The target was a MerR family transcriptional regulator from Paenibacillus.

Target sequence: MALRPADIARKLNISTSSLRHYEEWGLIPPVERSSNGYRIYTDLHVAYFECIRAMADGFGLLLTAEVLKNLQANQVGLAFWVVNEAQSSLHKEKIVFEETIKMIRETPPEAQRRNLTMKDIAKETGIPTTTIRYWEKVGLLSIPRSSDNNYRMFDQDHIRQIRVVHALKTSPYVYTYSLNGIKEIIQGLDFNDADKIKKISLDYQNHLDRINQLQMKGVRYLYRLCELLELVS

Starting minibinder sequence: DKLKKIEEEYKEALALAKALGIKEEKEYYRVYKEAKMSIKLAADEDPEKAKKYLKDFKKSLKELIKEIKKAQKQ

Folding the sequences together gives this model.
């Protein structure tokens, strides 16, 4: 059935320019033209548009584009693995965050150590001294120096900061954290305020839960599109 | 128009970051690609969101330029 761009845009609550952008970006099948030059959208094109809108909120536009281009290339297996990897990445991010918060909570104030050396820190954390120096150079850590011998003087809060930086920098699935983003997270943490740590933890867990729900909605629409394309049984 | 100028600057910065072996170049490339698409979609649907996305895009470019300058001092 031939569908007018304005009717589709209204139904999906998007602009007609968005339909043209999806076409220009190669996210939908080729669009035929009438004898008068008008675009002819089909029910299949509408299913693509619905899939794009459902997937973008949970996966982003770039990943959505990769998935849909794979479907158009008859590479459904690759498309599904791209989605699977994104969902796995979200889950790993959740686990890393929970482990980091647990580690912060399990160090009681009375166990706080002071005047630790770089050697002490590297031994305890397993993080190379060259890496710790780099993080200080780029502003992720600020370690006071002794006035007597100019050696770095680490305390327990610095150990906690180092562990947070490590978790955020080494996670293959923390794709949204820039150097400045990591600084803001560290600056917002108060390791001695249990209520503030609990609130930050809950807010972030709720954020991840919302993303997970949006990804599930996207998967539903992706599979529905695959059924229409007869790429799955 | 403002988007097109920023896109060109960001693209040049990415090419230089790649040539300098900057570790985070792939992350900045993903930000570049996502922002281009997001800003174009928001421009007609939600102009206030488009302004926010454009501001964030410019901020990301400034961060990338800082990383390039640090690498050039080596």
């Amino acid at each position: 059935m031939a569908l007018r761009p304005a009717d589709i845009a209204r139904k999906l609550n998007i602009s007609t320019s968005s339909l043209r952008h999806y076409e220009e970006w190669g996210l939908i099948p080729p669009v035929e033209r009438s004898s008068n030059g008008y675009r002819i959208y089909t029910d299949l094109h509408v299913a693509y548009f619905e899939c794009i809108r459902a997937m973008a909120d949970g996966f982003g536009l770039l990943l959505t584009a990769e998935v849909l281009k794979n479907l158009q290339a008859n590479q459904v297996g690759l498309a599904f693995w791209v989605v699977n990897e994104a969902q796995s990445s979200l889950h790993k991010e959740k686990i890393v965050f929970e482990e980091t918060i647990k580690m912060i909570r399990e160090t009681p104030p009375e166990a706080q150590r002071r005047n630790l050396t770089m050697k002490d820190i590297a031994k305890e954390t397993g993080i190379p001294t060259t890496t710790i120096r780099y993080w200080e150079k780029v502003g992720l850590l600020s370690i006071p120096r002794s006035s007597d011998n100019n050696y770095r003087m680490f305390d327990q809060d610095h150990i906690r900061q180092i562990r947070v930086v490590h978790a955020l920098k080494t996670s293959p699935y923390v794709y949204t954290y820039s150097l400045n983003g990591i600084k803001e997270i560290i600056q917002g943490l108060d390791f001695n305020d249990a209520d503030k740590i609990k609130k930050i933890s809950l807010d972030y867990q709720n954020h991840l839960d919302r993303i997970n729900q949006l990804q599930m909605k996207g998967v539903r629409y992706l599979y529905r599109l695959c059924e229409l394309l007869e790429l799955v049984s | 128009d403002k988007l097109k100028k920023i896109e060109e600057e960001y693209k040049e910065a990415l090419a230089l970051a790649k040539a300098l072996g900057i570790k985070e170049e792939k992350e900045y490339y993903r930000v570049y690609k996502e922002a281009k698409m997001s800003i174009k979609l928001a421009a007609d649907e939600d102009p206030e969101k488009a302004k926010k996305y454009l501001k964030d895009f410019k901020k990301s470019l400034k961060e990338l330029i800082k990383e390039i300058k640090k690498a050039q001092k080596q």

All structures and binding effects described here came from computation rather than measurement.

The first variant changed three residues in the binder's second helix: glutamate 34 to aspartate, serine 38 to glutamine and glutamate 45 to methionine. Glu34 had hydrogen-bonded to the backbone of target Leu61 and Leu62, and Ser38 had grazed Leu61. Glu45 had touched target Ile14, hydrogen-bonded to Ser15 and Ser18, and formed a salt bridge with Arg53. Together, the mutations were predicted to weaken binding. No reliable complex emerged, though lost polar contacts were a plausible cause. The starting design remained the template, the best design so far, on which each variant was built.

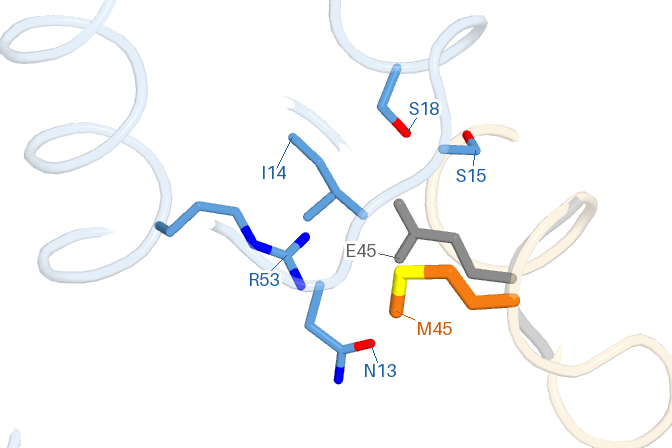
Glutamate 45 to methionine, overlaid on the template's pose, with the old side chain gray, the new one orange and target residues, including Ser15, Ser18 and Arg53, blue. Each close-up shows one of several predicted models, with close polar atoms joined by dashes; the description keeps to bonds found in a majority of the models.

The next variant changed binder aspartate 44 to glycine and glutamate 67 to leucine. Asp44 had hydrogen-bonded to target Ser17, while Glu67, in the third helix, had brushed target Leu179. The main finding was that the pair weakened the modelled interaction. The binder could not be placed with confidence, but glycine may have both removed a hydrogen bond and loosened the helix.

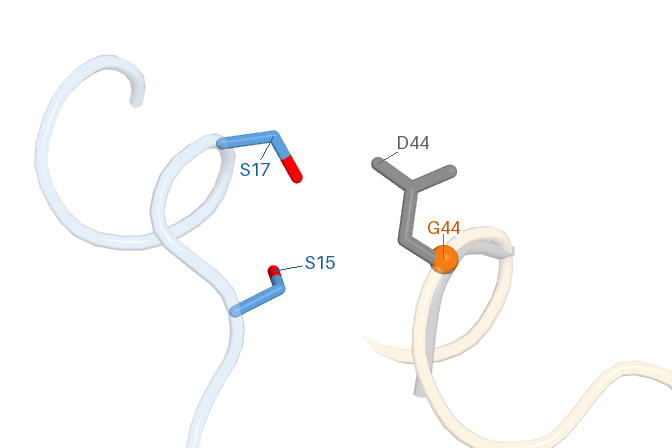
Aspartate 44 to glycine, overlaid on the template's pose near target Ser15 and Ser17.

Glutamate 34 to aspartate was then tried alone, shortening the binder side chain that lay against target Gly60 and Leu61. This binder was expected to bind less avidly than the template. Its pose was uncertain, but since the charge was preserved, aspartate probably lacked the reach for the backbone hydrogen bonds.

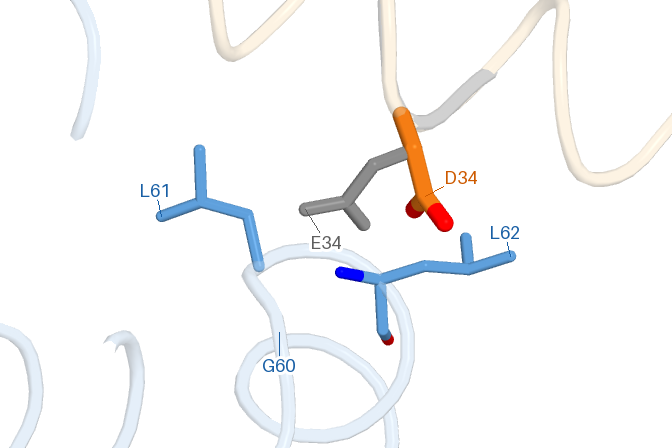
Glutamate 34 to aspartate, overlaid on the template's pose near target Gly60, Leu61 and Leu62.

Glutamate 34 to glutamine offered the same stretch of target backbone a neutral side chain of the original length. Following this mutation, the binder was predicted to bind less tightly, again without a dependable pose. Taken with aspartate, this suggested that the target's backbone NH groups favored both full length and a negative charge.

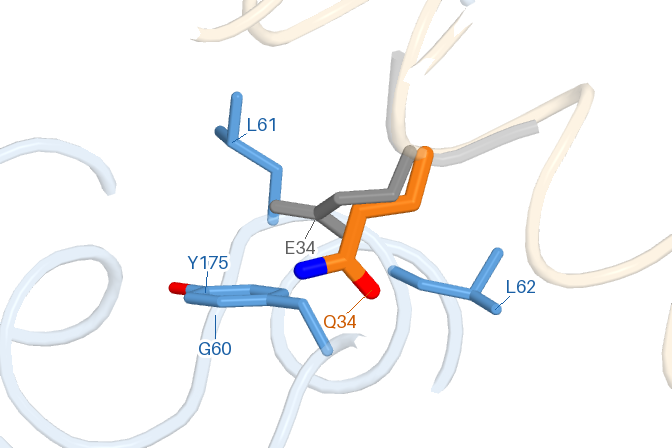
Glutamate 34 to glutamine, with target Gly60, Leu61, Leu62 and Tyr175.

Methionine 37 to leucine altered a second-helix residue that rested on target Trp25 and Leu61. When it was introduced into the template, computed binding declined. No trustworthy structure resulted, but branched leucine may have fitted this hydrophobic patch less well than slender, flexible methionine.

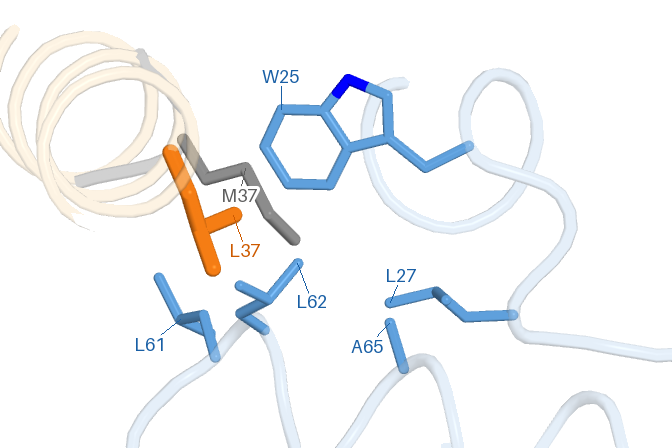
Methionine 37 to leucine, overlaid on the template's pose near target Trp25, Leu61 and Leu62.

Glutamate 24 to arginine reversed the charge of a binder residue that formed a salt bridge with target Lys169. The mutation weakened predicted binding. The pose was unresolved, although repulsion between two positive side chains was a reasonable explanation.

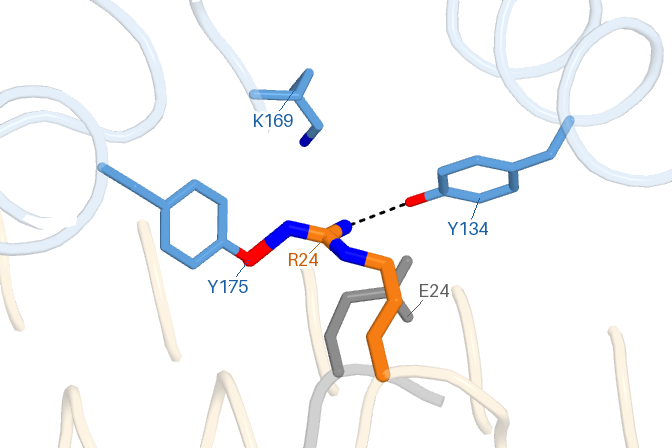
Glutamate 24 to arginine, with target Tyr134, Lys169 and Tyr175.

Lysine 33 to phenylalanine replaced a binder side chain that leaned on target Leu62. The point to note was that it weakened the computed interaction. No convincing complex was obtained; perhaps a rigid ring could not lie along Leu62 as lysine's flexible chain had.

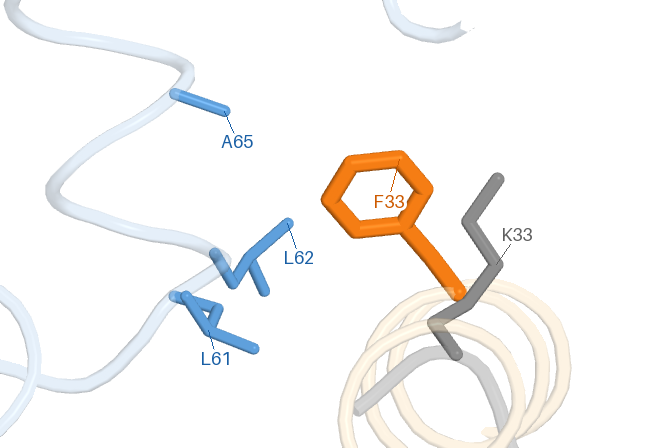
Lysine 33 to phenylalanine, with target Leu61, Leu62 and Ala65.

Another variant combined lysine 33 to tyrosine, glutamate 63 to methionine and lysine 70 to proline. Binder Lys33 had contacted target Leu62, Glu63 had hydrogen-bonded to target Ser178 and Asn180, and Lys70 had skimmed target Val138. This binder was expected to bind less avidly than the template. With no reliable pose, the aromatic ring, the lost hydrogen bonds and a proline within the third helix were all possible causes.

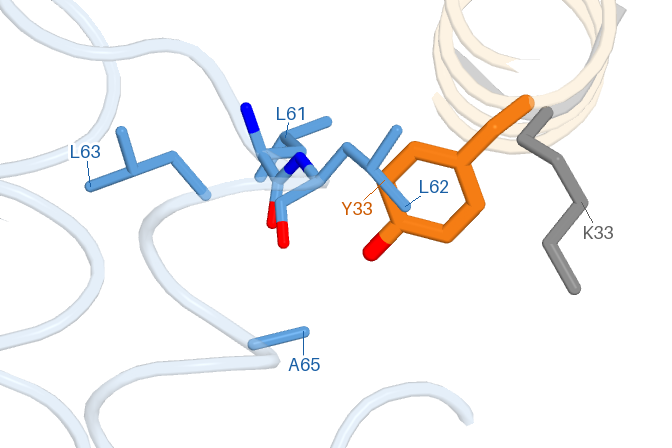
Lysine 33 to tyrosine, overlaid on the template's pose near target Leu61, Leu62 and Ala65.

Lysine 40 to threonine shortened a second-helix residue that lay against target His21 and Trp25. Following this mutation, the binder was predicted to bind more tightly. Thr40 kept both contacts, and binder Lys70 now met target Tyr134. A compact, neutral side chain may have settled against the two rings at less cost than a long, charged one. This variant became the template.

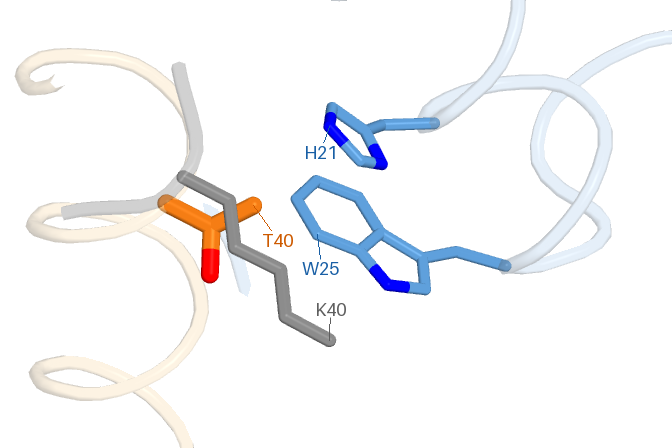
Lysine 40 to threonine, with target His21 and Trp25.

Aspartate 56 to asparagine neutralized a third-helix residue that had no persistent contact with the target. When it was introduced, modelled binding held about steady. Asn56 only grazed target Tyr175 and Ser178, probably too lightly to matter, and the mutation was not kept.

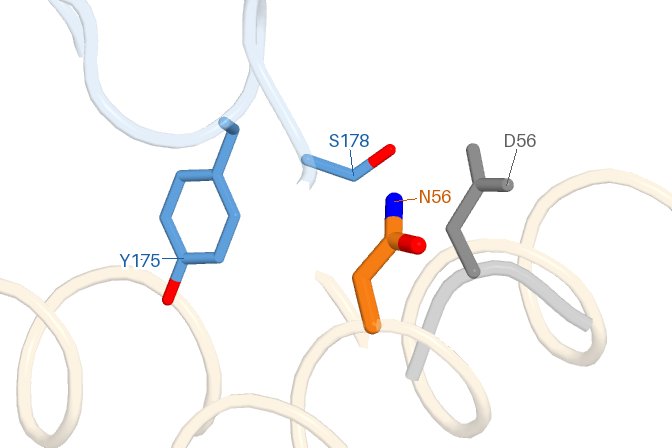
Aspartate 56 to asparagine, with target Tyr175 and Ser178.

Leucine 41 to valine was paired with lysine 62 to glutamine. Binder Leu41 had sat among target Ser18, His21, Tyr22, Trp25 and Leu61, whereas binder Lys62 had no lasting contact. The pair strengthened predicted binding. Val41 retained target Tyr22, Trp25 and Leu61, binder Met37 gained target Leu62, and Gln62 stayed out of the interface. The smaller valine may have let the helix seat more closely, although neither mutation was tested alone. Both were carried into the template.

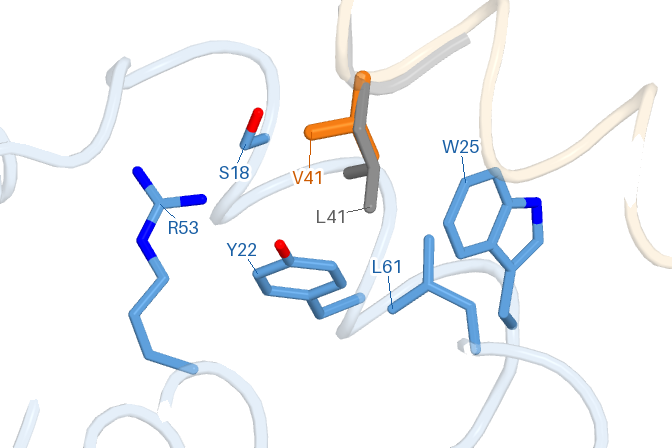
Leucine 41 to valine, with the old binder overlaid on the new pose near target Tyr22, Trp25 and Leu61.

The next mutations were isoleucine 22 to valine, in a binder loop, and lysine 66 to isoleucine and lysine 70 to glutamate, in the third helix. In this template Lys66 brushed target Tyr134, while neither Ile22 nor Lys70 held a steady contact. The upshot was that the predicted interaction stayed about the same. Glu70 lay against target Lys137, but Val22 and Ile66 found no stable partner, suggesting that these peripheral changes had little net effect. None was kept.

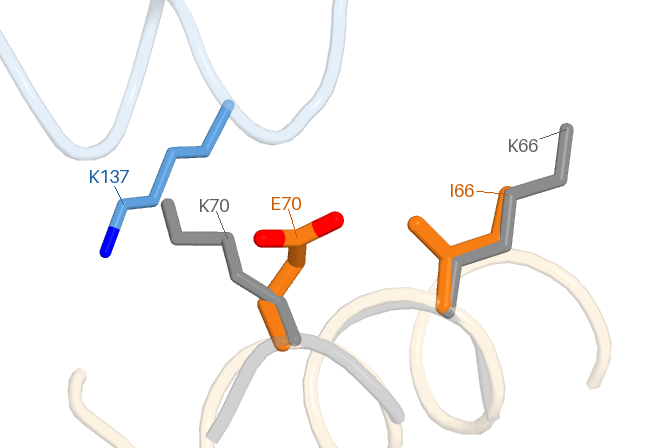
Lysine 70 to glutamate and lysine 66 to isoleucine, with target Lys137 and the old binder overlaid on the new pose.

Arginine 30 to isoleucine, glutamate 34 to valine and methionine 37 to isoleucine were made together in the second helix. Arg30 had lightly touched target Leu62, Glu34 had bonded to the backbone of target Leu61 and Leu62, and Met37 had covered both leucines and Trp25. This binder was expected to bind far less avidly than the template, and it had no dependable pose. Valine could not supply the hydrogen bonds, and three beta-branched residues may also have destabilized the helix.

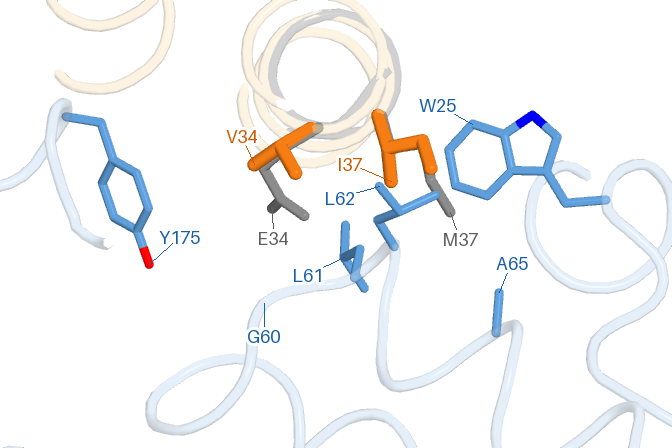
Glutamate 34 to valine and methionine 37 to isoleucine, overlaid on the template's pose near target Trp25, Leu61 and Leu62.

Another variant carried methionine 37 to arginine, glutamate 45 to asparagine and glutamate 67 to histidine. Binder Met37 had occupied the patch around target Trp25, Glu45 had engaged target Ser15, Ser18 and Arg53, and Glu67 had no regular partner. Following these mutations, the binder was predicted to bind much less tightly. Its placement was uncertain, but a charge on the hydrophobic patch and the loss of a salt bridge were likely penalties.

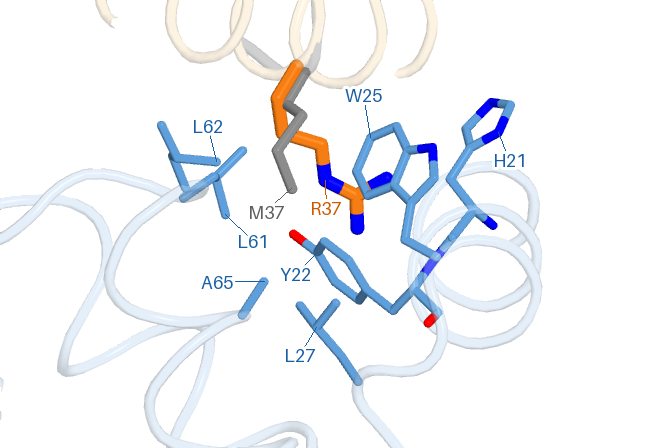
Methionine 37 to arginine, overlaid on the template's pose near target Trp25, Leu61 and Leu62.

Methionine 37 to glutamine and aspartate 44 to alanine changed the binder residues facing that same patch and target Ser17, respectively. When they were introduced, computed binding declined sharply, and no reliable complex emerged. Polar glutamine was probably a poor match for the patch, and alanine could not hydrogen-bond to the serine, but the two effects could not be separated.

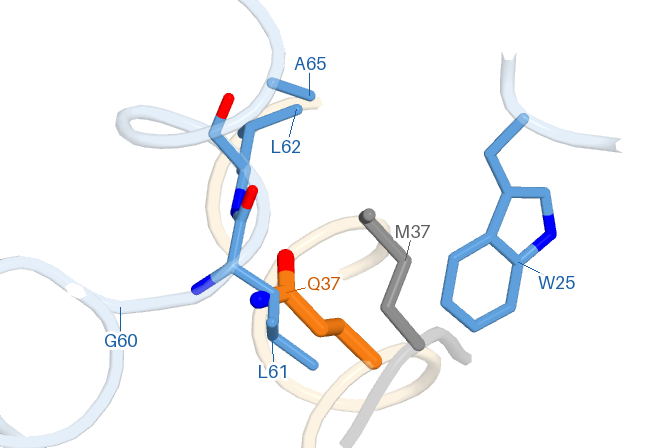
Methionine 37 to glutamine, overlaid on the template's pose near target Trp25, Leu61 and Leu62.

Glutamate 27 to phenylalanine, in the second helix, was combined with lysine 59 to aspartate and lysine 66 to isoleucine, in the third. Glu27 had no steady contact, nor did Lys59, despite its salt bridge to target Glu184 in the starting design; Lys66 just reached target Tyr134. These mutations strengthened predicted binding. Phe27 rested on target Val174, Asp59 hydrogen-bonded to target Asn180, Ile66 lay against target Tyr134, and binder Arg30 gained a salt bridge to target Glu66. The broader interface probably helped, though no single mutation could be credited, and Ile66 had appeared earlier in a variant that gained nothing. All three were kept.

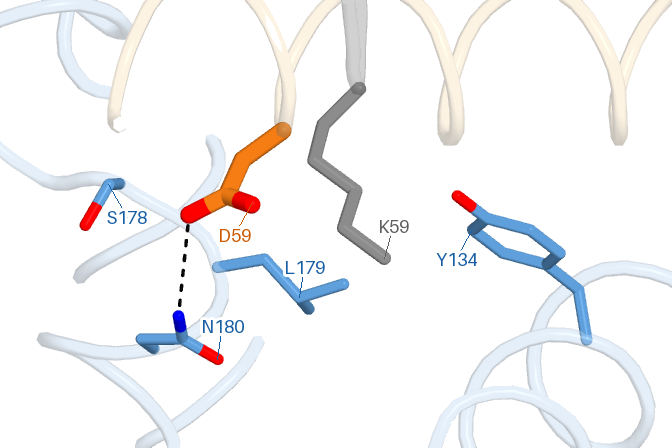
Lysine 59 to aspartate, with target Tyr134, Ser178, Leu179 and Asn180.

That variant was the best overall. Carrying Phe27, Thr40, Val41, Asp59, Gln62 and Ile66, it had a confidently modelled interface and was predicted to bind far better than the starting design.

Final sequence: DKLKKIEEEYKEALALAKALGIKEEKFYYRVYKEAKMSITVAADEDPEKAKKYLKDFKDSLQELIIEIKKAQKQ

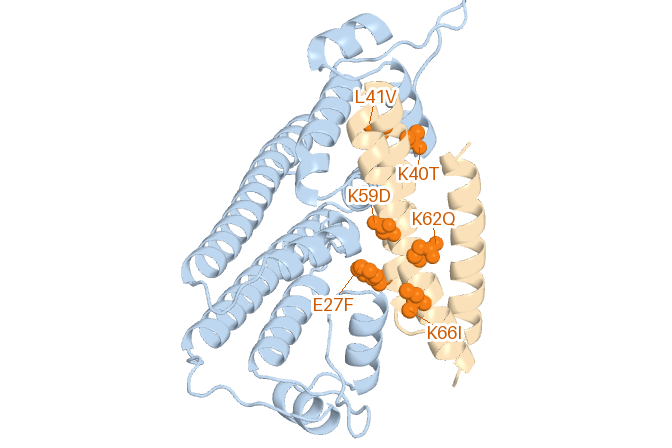
The final complex, with the target pale blue, the binder pale orange and the side chains that differ from the start as orange spheres.

The predictions favored a binder anchored by its second helix. Position 34 called for glutamate, to reach the backbone of target Leu61 and Leu62, and position 37 for methionine, to cover those leucines and Trp25. Compact side chains, threonine at 40 and valine at 41, suited the target's His21, Tyr22 and Trp25. Binder Asp44 and Glu45 supplied polar contacts to the target's serines and Arg53, although neither was mutated alone. Beyond this core, the favored design placed hydrophobic residues at 27 and 66 against target Val174 and Tyr134, and acidic residues at 56, 59 and 63 against target Ser178, Asn180 and Lys169.

The predictions disfavored shortening or neutralizing binder Glu34, replacing Met37 even with leucine, placing an aromatic ring at 33 and reversing the charge at 24. Variants that put glycine or proline into a helix also fared worse, though always in company with other mutations.